The target is a PadR family transcriptional regulator from an unclassified Lysinibacillus.

Target sequence: MAIQIFILSKLMDGDNYPYNLKKQISELQSLDSINGLTESKLYYHIESLAKQGLIETKEVIKEDNRPDKHVFSITEKGREALPKKIYKSLESANTIGDMVIGLANMKYVDRDKIVHILEKKLNGMHSKWDLLFKSERKHLVKPGVEVLADFVSDYANFRIQGSIQYLERLIEHVRKEEI

Starting minibinder sequence: QFKNEFARQIYEFATAYFLIIVLYADEEGDPEILEAAEKWFKKAMGIVKEIEEEAEEEEEEEEEEEEE

Backbone model:
């Protein structure tokens, strides 16, 4: 998903070709080193976007002693799809790293819709954690290990409340157009 | 392996807390305590499963859209 959003966002700025896109992506390699982008993976995504009608071959540039350059442009369908892909990317985001490519492309989306998506995530985390964490469980712990059980609870709550607090801060930055 | 970090945090908490209850229960263990602990643990795992299934659905939808 992130790669296709990247390709479409770059083609919003102008026509491009696969070698140049790969060069730009490789400069971001630290962000996705485990799933490392191969040339075949890049061409797979380009073919997928073309098959969907989101991009098209605009021009073939002949090169002396080199493979031809296939220049792609975004279609009207592609321009309409980019915001939808960004919304889905944030809806399905599991980590802050999953959110970066969408949040870096706020100019293509409805800001209020982004806020709604993030608020839905926040409210889901709040309600699910409250459901579990406020469930009566202390009486299940043998007296000799209450301190260990309390430590485990406190540590979990610290981490999860930290995640909730940082998502709240992110939402506020988006509302204030600071992102 | 977890797709969602929040699900992983819940899983880690619930498994650690349940293990404390179960490992430190005496041999005659109170069956009401162990039954209640299992219900609480299943509730936690139900939440984890719901989150992870949602993450899998989003991944499948992304693949279908890419193939469209």
């Amino acid at each position: 998903m992130a790669i296709q959003i990247f390709i479409l966002s770059k083609l919003m700025d102008g026509d491009n070709y696969p070698y140049n896109l790969k060069k730009q992506i490789s400069e971001l390699q630290s962000l996705d080193s485990i799933n490392g982008l191969t040339e075949s993976k890049l061409y797979y995504h380009i073919e997928s976007l073309a098959k969907q009608g989101l991009i098209e071959t605009k021009e073939v540039i002949k090169e002396d002693n080199r493979p031809d350059k296939h220049v792609f442009s975004i279609t009207e369908k592609g321009r309409e799809a980019l915001p939808k892909k960004i919304y889905k990317s944030l809806e399905s985001a599991n980590t802050i790293g999953d959110m970066v490519i969408g949040l870096a492309n706020m100019k293509y989306v409805d800001r209020d819709k982004i806020v709604h998506i993030l608020e839905k995530k926040l409210n889901g985390m709040h309600s699910k954690w409250d459901l579990l964490f406020k469930s009566e469980r202390k009486h299940l712990v043998k007296p000799g290990v209450e301190v260990l059980a309390d430590f485990v609870s406190d540590y979990a709550n610290f981490r999860i409340q930290g995640s909730i607090q940082y998502l709240e801060r992110l939402i506020e930055h988006v509302r204030k157009e600071e992102i | 392996q977890f797709k969602n970090e929040f699900a992983r945090q819940i899983y880690e908490f619930a498994t650690a807390y349940f293990l404390i209850i179960v490992l430190y229960a005496d041999e005659e263990g109170d069956p009401e305590i162990l039954e209640a602990a299992e219900k609480w643990f299943k509730k936690a795992m139900g939440i984890v499963k719901e989150i992870e299934e949602e993450a899998e659905e989003e991944e499948e939808e992304e693949e279908e859209e890419e193939e469209e």

All structures and binding changes described here are computational predictions, not experimental observations.

## Step 1: positions 5 and 36

Once the binder's glutamate 5 is changed to proline and alanine 36 to glutamate, the predicted interaction strengthens. Pro5 rests against target Asn94 and Thr95, where glutamate made little contact, and its ring plausibly suits the start of a helix. Glu36 keeps alanine's contact with target Leu140 and is long enough to hydrogen-bond to His139. Either could account for the gain, and both are carried forward.

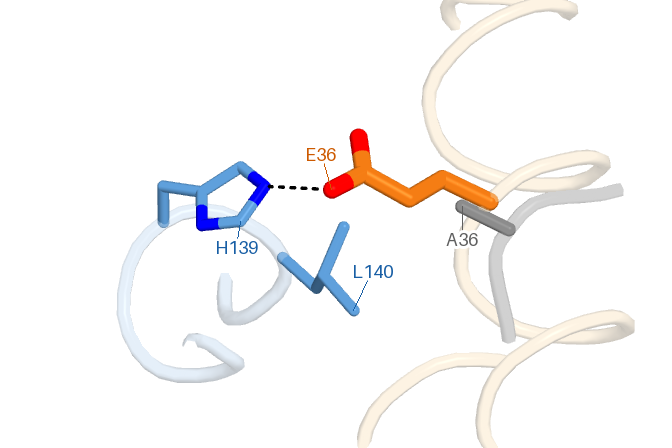
Alanine 36 to glutamate beside target His139 and Leu140, with the old side chain gray, the new one orange and target residues blue. Here and below, any dashes link polar atoms that lie close in one sampled model; the description keeps to bonds found in a majority of the models.

## Step 2: positions 5, 26 and 40

Compared with the best design so far, the binder carrying proline 5 to serine, aspartate 26 to tryptophan and tryptophan 40 to valine shows a large loss of predicted affinity. Trp40 lies against target Leu132 and Arg137, a surface that valine is probably too small to cover. Ser5 trades packing for hydrogen bonds to target Asn94, and Trp26 finds no lasting partner.

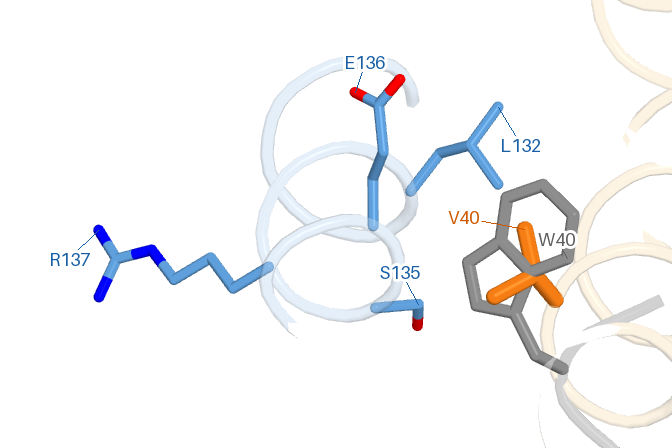
Tryptophan 40 to valine, with target Leu132, Ser135, Glu136 and Arg137.

## Step 3: positions 6, 13, 44 and 51

The variant with phenylalanine 6 to leucine, phenylalanine 13 to tyrosine, alanine 44 to proline and isoleucine 51 to valine is expected to bind far worse. Leu6 loses target Trp129 and Ile160, and Tyr13 also leaves Trp129 while hydrogen-bonding to Arg137 and Ser153. Binder Pro44 and Val51 keep their predecessors' contacts, but a proline inside the second helix may add backbone strain to the lost aromatic packing.

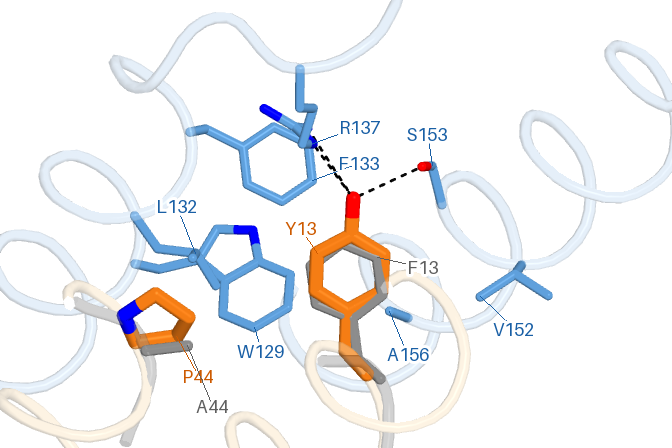
Phenylalanine 13 to tyrosine and alanine 44 to proline, with target Trp129, Leu132, Arg137 and Ser153.

## Step 4: positions 4, 9, 17 and 55

Next to the best design so far, the variant with asparagine 4 to serine, glutamine 9 to proline, tyrosine 17 to tryptophan and alanine 55 to serine binds far worse in the model. Ser4 gives up a hydrogen bond to target Asn94, while Ser55 gains one. Trp17 exchanges target Ala149 for Leu140, Val152 and Ser153. Pro9 still touches target Ile160, but lacks the amide hydrogen a helix relies on and may distort it.

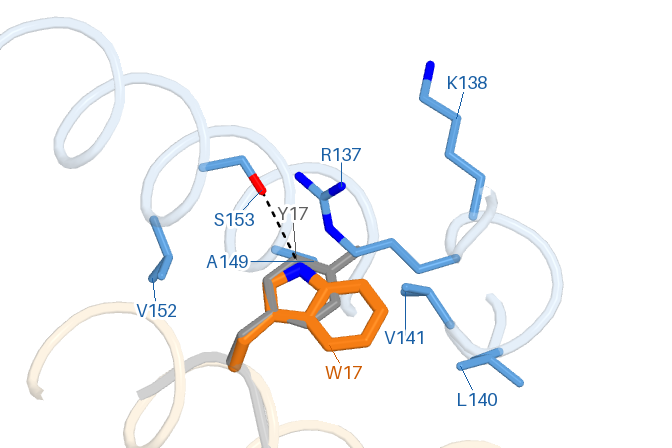
Tyrosine 17 to tryptophan, with target Arg137, Leu140, Val141, Ala149 and Ser153.

## Step 5: positions 65 and 66

Computationally, the binder carrying glutamate 65 to aspartate and glutamate 66 to aspartate binds comparably to the best design so far. Both replacements preserve the negative charge. Asp65 retains the salt bridge to target Lys88, and Asp66 adds one to target Lys85 without evident benefit. The pair is not adopted.

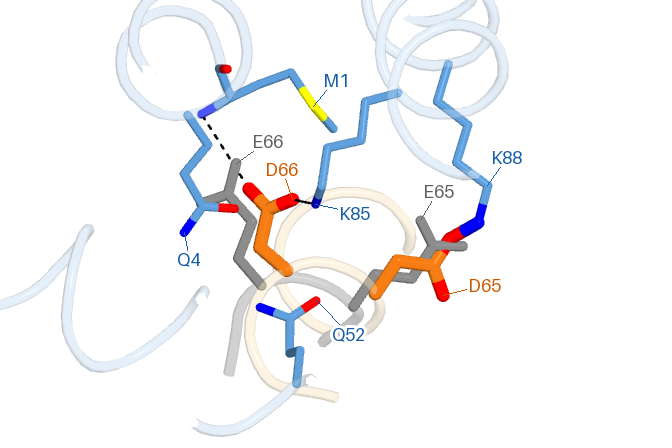
Glutamates 65 and 66 to aspartate, with target Met1, Lys85 and Lys88.

## Step 6: positions 9, 17, 21 and 36

In this binder, changing glutamine 9 to asparagine, tyrosine 17 to arginine, isoleucine 21 to tryptophan and glutamate 36 to aspartate reduces predicted binding. Asn9 hydrogen-bonds to target Arg159, while Arg17 and Asp36 form salt bridges with target Glu136 and Arg137, respectively. However, position 17 loses target Val141, position 36 loses His139, and both 21 and 36 leave Leu140. The new polar contacts apparently do not repay the lost packing.

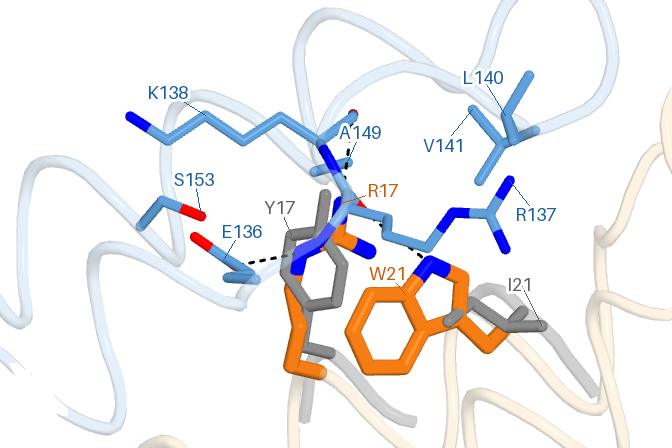
Tyrosine 17 to arginine and isoleucine 21 to tryptophan, with target Glu136, Arg137, Leu140 and Val141.

## Step 7: positions 3, 24, 43 and 66

Once lysine 3 to arginine, tyrosine 24 to glycine, lysine 43 to phenylalanine and glutamate 66 to aspartate are introduced, the modelled interaction strengthens. Phe43 gives up lysine's hydrogen bonds but covers target Leu132 as well as Leu131, a plausible hydrophobic gain. Asp66 again pairs with target Lys85, Arg3 keeps the backbone hydrogen bond to target Asn94, and Gly24 forfeits contact with target Val145. No replacement is isolated, and all four are kept.

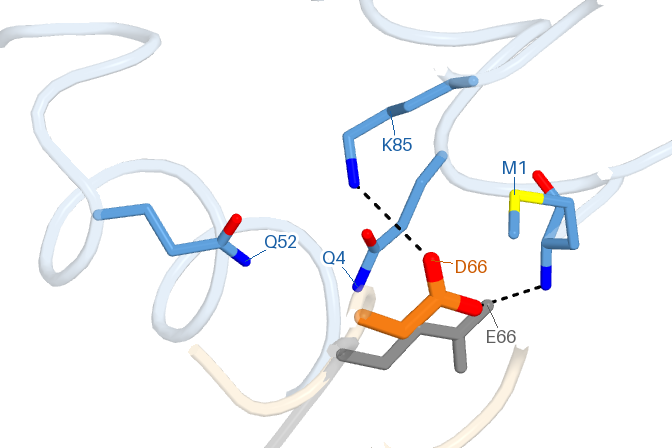
Glutamate 66 to aspartate, with target Met1, Gln4, Gln52 and Lys85.

## Step 8: positions 6, 21, 37 and 62

Relative to the best design so far, the binder carrying phenylalanine 6 to tryptophan, isoleucine 21 to alanine, alanine 37 to arginine and glutamate 62 to isoleucine shows a steep loss of computed affinity. Trp6 moves off target Lys128 and Trp129 toward Ser163 and Ile164, suggesting that the larger ring fits phenylalanine's site poorly. Ala21 and Arg37 both touch target Leu140, while Ile62 swaps a hydrogen bond to target Ser92 for packing.

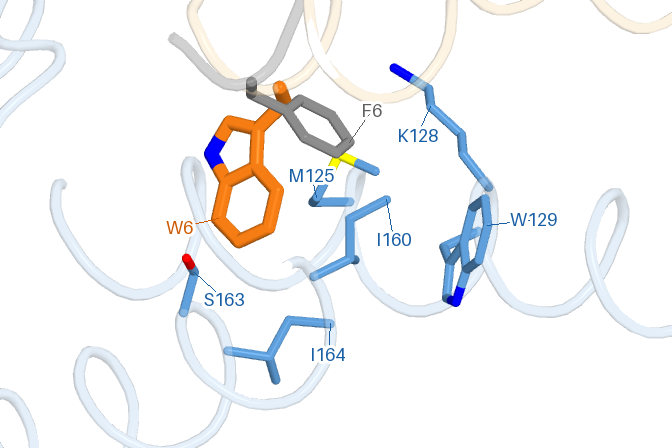
Phenylalanine 6 to tryptophan, with target Met125, Lys128, Trp129, Ile160 and Ile164.

## Step 9: positions 25 and 62

The variant with alanine 25 to isoleucine and glutamate 62 to alanine is predicted to bind about equally well. Position 25 hardly engages the target in either form. Ala62 loses the packing against target Met1 and the hydrogen bond to Ser92, so these contacts appear dispensable. Neither replacement is retained.

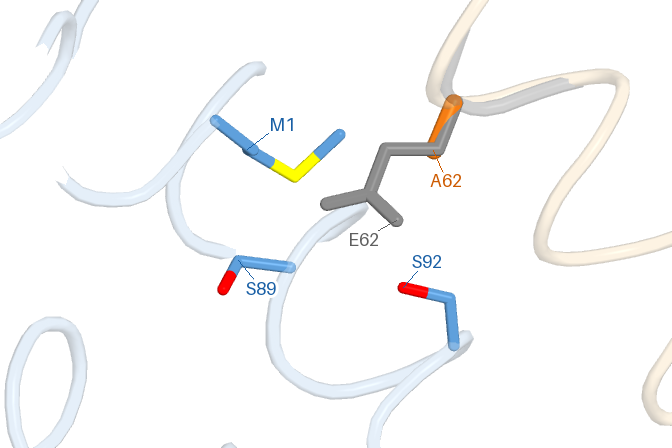
Glutamate 62 to alanine, with target Met1, Ser89 and Ser92.

## Step 10: positions 12, 43, 47 and 50

Beside the best design so far, the variant with glutamate 12 to aspartate, phenylalanine 43 to arginine, isoleucine 47 to phenylalanine and glutamate 50 to aspartate is modelled to bind far worse. The shorter acids seem to lack reach: position 12 loses its salt bridge with target Arg159, and position 50 its contact with Lys128. Arg43 leaves target Leu131 and Leu132 to hydrogen-bond to Ser135. Phe47 takes over those leucines but releases target Lys128.

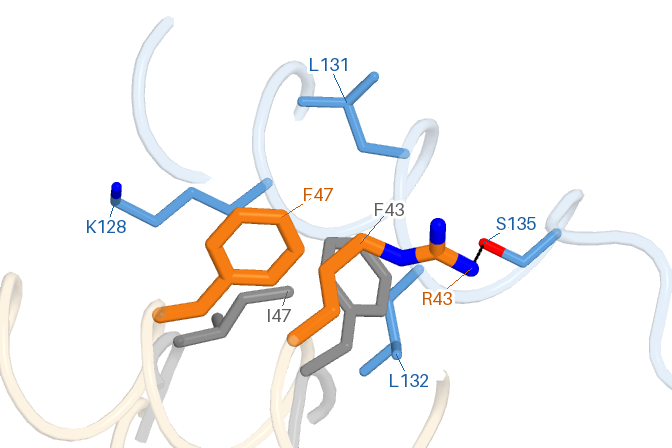
Isoleucine 47 to phenylalanine and phenylalanine 43 to arginine, with target Lys128, Leu131, Leu132 and Ser135.

## Step 11: positions 4, 16 and 62

Computationally, the binder carrying asparagine 4 to methionine, alanine 16 to proline and glutamate 62 to aspartate compares very unfavorably with the best design so far. Met4 loses asparagine's hydrogen bond to target Asn94, and Asp62 moves from target Met1 and Ser92 to Lys88. Pro16 still touches target Val152, but the binder shifts on the target, possibly because proline disturbs the middle of the first helix.

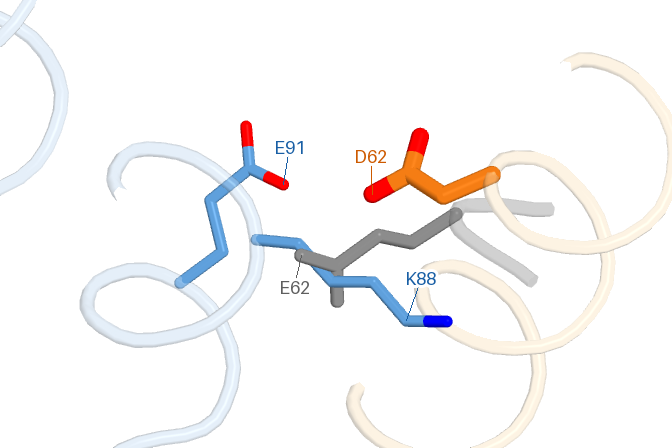
Glutamate 62 to aspartate near target Lys88 and Glu91, with the old binder superimposed on the new pose.

## Step 12: positions 55 and 68

In this binder, changing alanine 55 to serine and glutamate 68 to glutamine leaves predicted binding essentially unaltered. Ser55 adds a hydrogen bond to target Asn94, perhaps merely replacing one to water, and position 68 only grazes target Gln52 either way. The pair is set aside, and its neutrality suggests that Ser55 is not behind the loss in step 4.

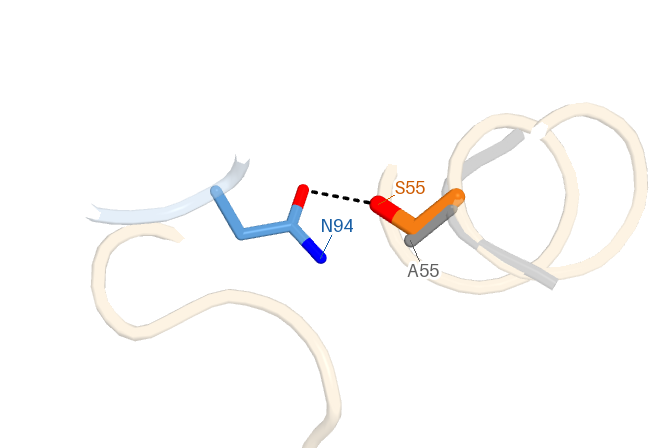
Alanine 55 to serine, with target Asn94.

## Step 13: positions 20, 50 and 55

Once isoleucine 20 to glutamine, glutamate 50 to lysine and alanine 55 to glutamate are introduced, the predicted interaction weakens sharply. Ile20 sits among target Val145, Leu148, Ala149 and Val152, a nonpolar patch probably ill suited to glutamine, which keeps only Ala149. Lys50 largely withdraws from target Lys128, consistent with charge repulsion. A new hydrogen bond from Glu55 to target Asn94 does not compensate.

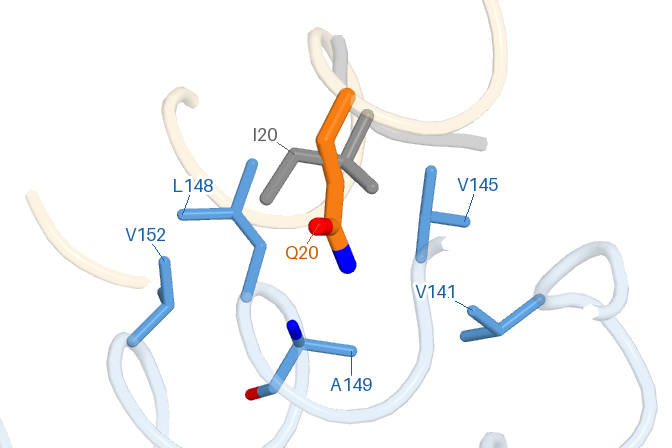
Isoleucine 20 to glutamine, with target Val145, Leu148, Ala149 and Val152.

## Step 14: positions 31, 58 and 68

In comparison to the best design so far, the binder carrying proline 31 to lysine, glutamate 58 to leucine and glutamate 68 to glutamine shows a gain in predicted affinity. Leu58 rests on target Ser92 as glutamate does, position 31 has no stable contact in either form, and Gln68 remains peripheral. Binder Asp30 newly meets target Lys142, but the contacts do not clearly explain the gain. All three replacements are carried forward.

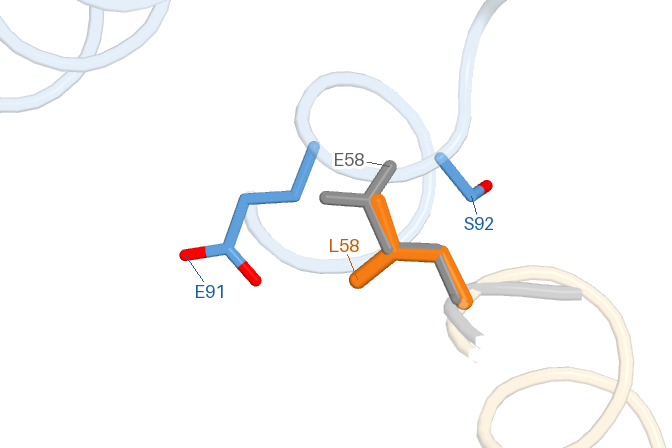
Glutamate 58 to leucine, with target Glu91 and Ser92.

## Step 15: positions 13 and 58

The variant with phenylalanine 13 to methionine and leucine 58 to isoleucine is expected to bind far worse. Met13 retains target Trp129, Leu132 and Ala156 but loses Arg137, Val152 and Ser153. Since Ile58 keeps target Ser92 and adds Glu91, the likelier cause is the exchange of a broad ring for a narrow, flexible chain.

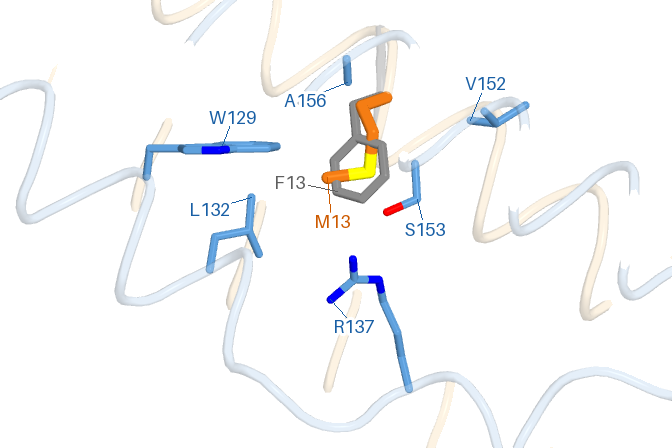
Phenylalanine 13 to methionine, with target Trp129, Leu132, Arg137, Val152, Ser153 and Ala156.

## Step 16: positions 6, 37, 59 and 68

Next to the best design so far, the variant with phenylalanine 6 to methionine, alanine 37 to valine, glutamate 59 to proline and glutamine 68 to leucine binds worse in the model. Met6 holds target Met125 and Trp129 but loses Lys128 and Ile160. Val37 gains contact with target Leu140, while binder Pro59 and Leu68 make little or none. Both the missing ring and a proline within the second helix may contribute.

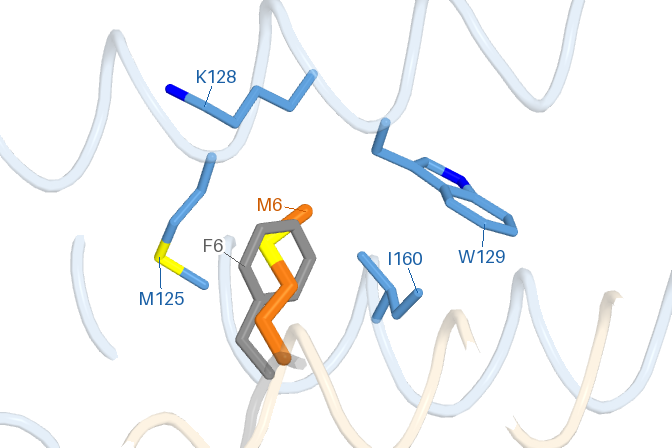
Phenylalanine 6 to methionine, with target Met125, Lys128, Trp129 and Ile160.

## The resulting design

The best design overall comes from step 14 and also carries the replacements of steps 1 and 7. It is predicted to bind far better than the starting design.

Final sequence: QFRNPFARQIYEFATAYFLIIVLGADEEGDKEILEEAEKWFKFAMGIVKEIEEEAEELEEEEEEEDEQ

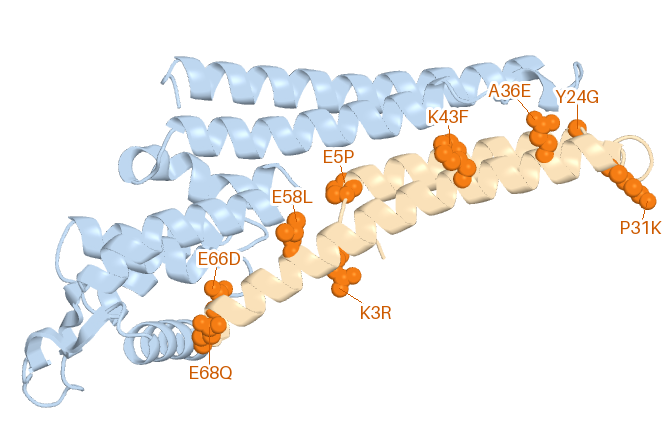
The final complex, with the target pale blue, the binder pale orange and side chains that differ from the start as orange spheres.

The predictions favor a binder built around hydrophobic contacts, although each position's role is inferred from combined replacements. On the first helix, they favor phenylalanine at 6, against target Met125, Lys128, Trp129 and Ile160; phenylalanine at 13, spanning target Trp129, Leu132 and Val152; and isoleucine at 20, on the nonpolar patch around target Leu148. On the second helix, they favor aromatic residues at 40 and 43, over target Leu131, Leu132 and Arg137. Around this core, the preferred designs keep Tyr17 and Ile21 near target Val141 and Leu140, Asn4 and Pro5 beside target Asn94, and glutamates at 12, 36 and 50 that reach target Arg159, His139 and Lys128.

The predictions disfavor resizing the core aromatic residues, exchanging nonpolar packing for polar contacts, and placing proline inside a helix rather than at its start. Extra hydrogen bonds or salt bridges toward the binder's C-terminus appear to offer little by themselves.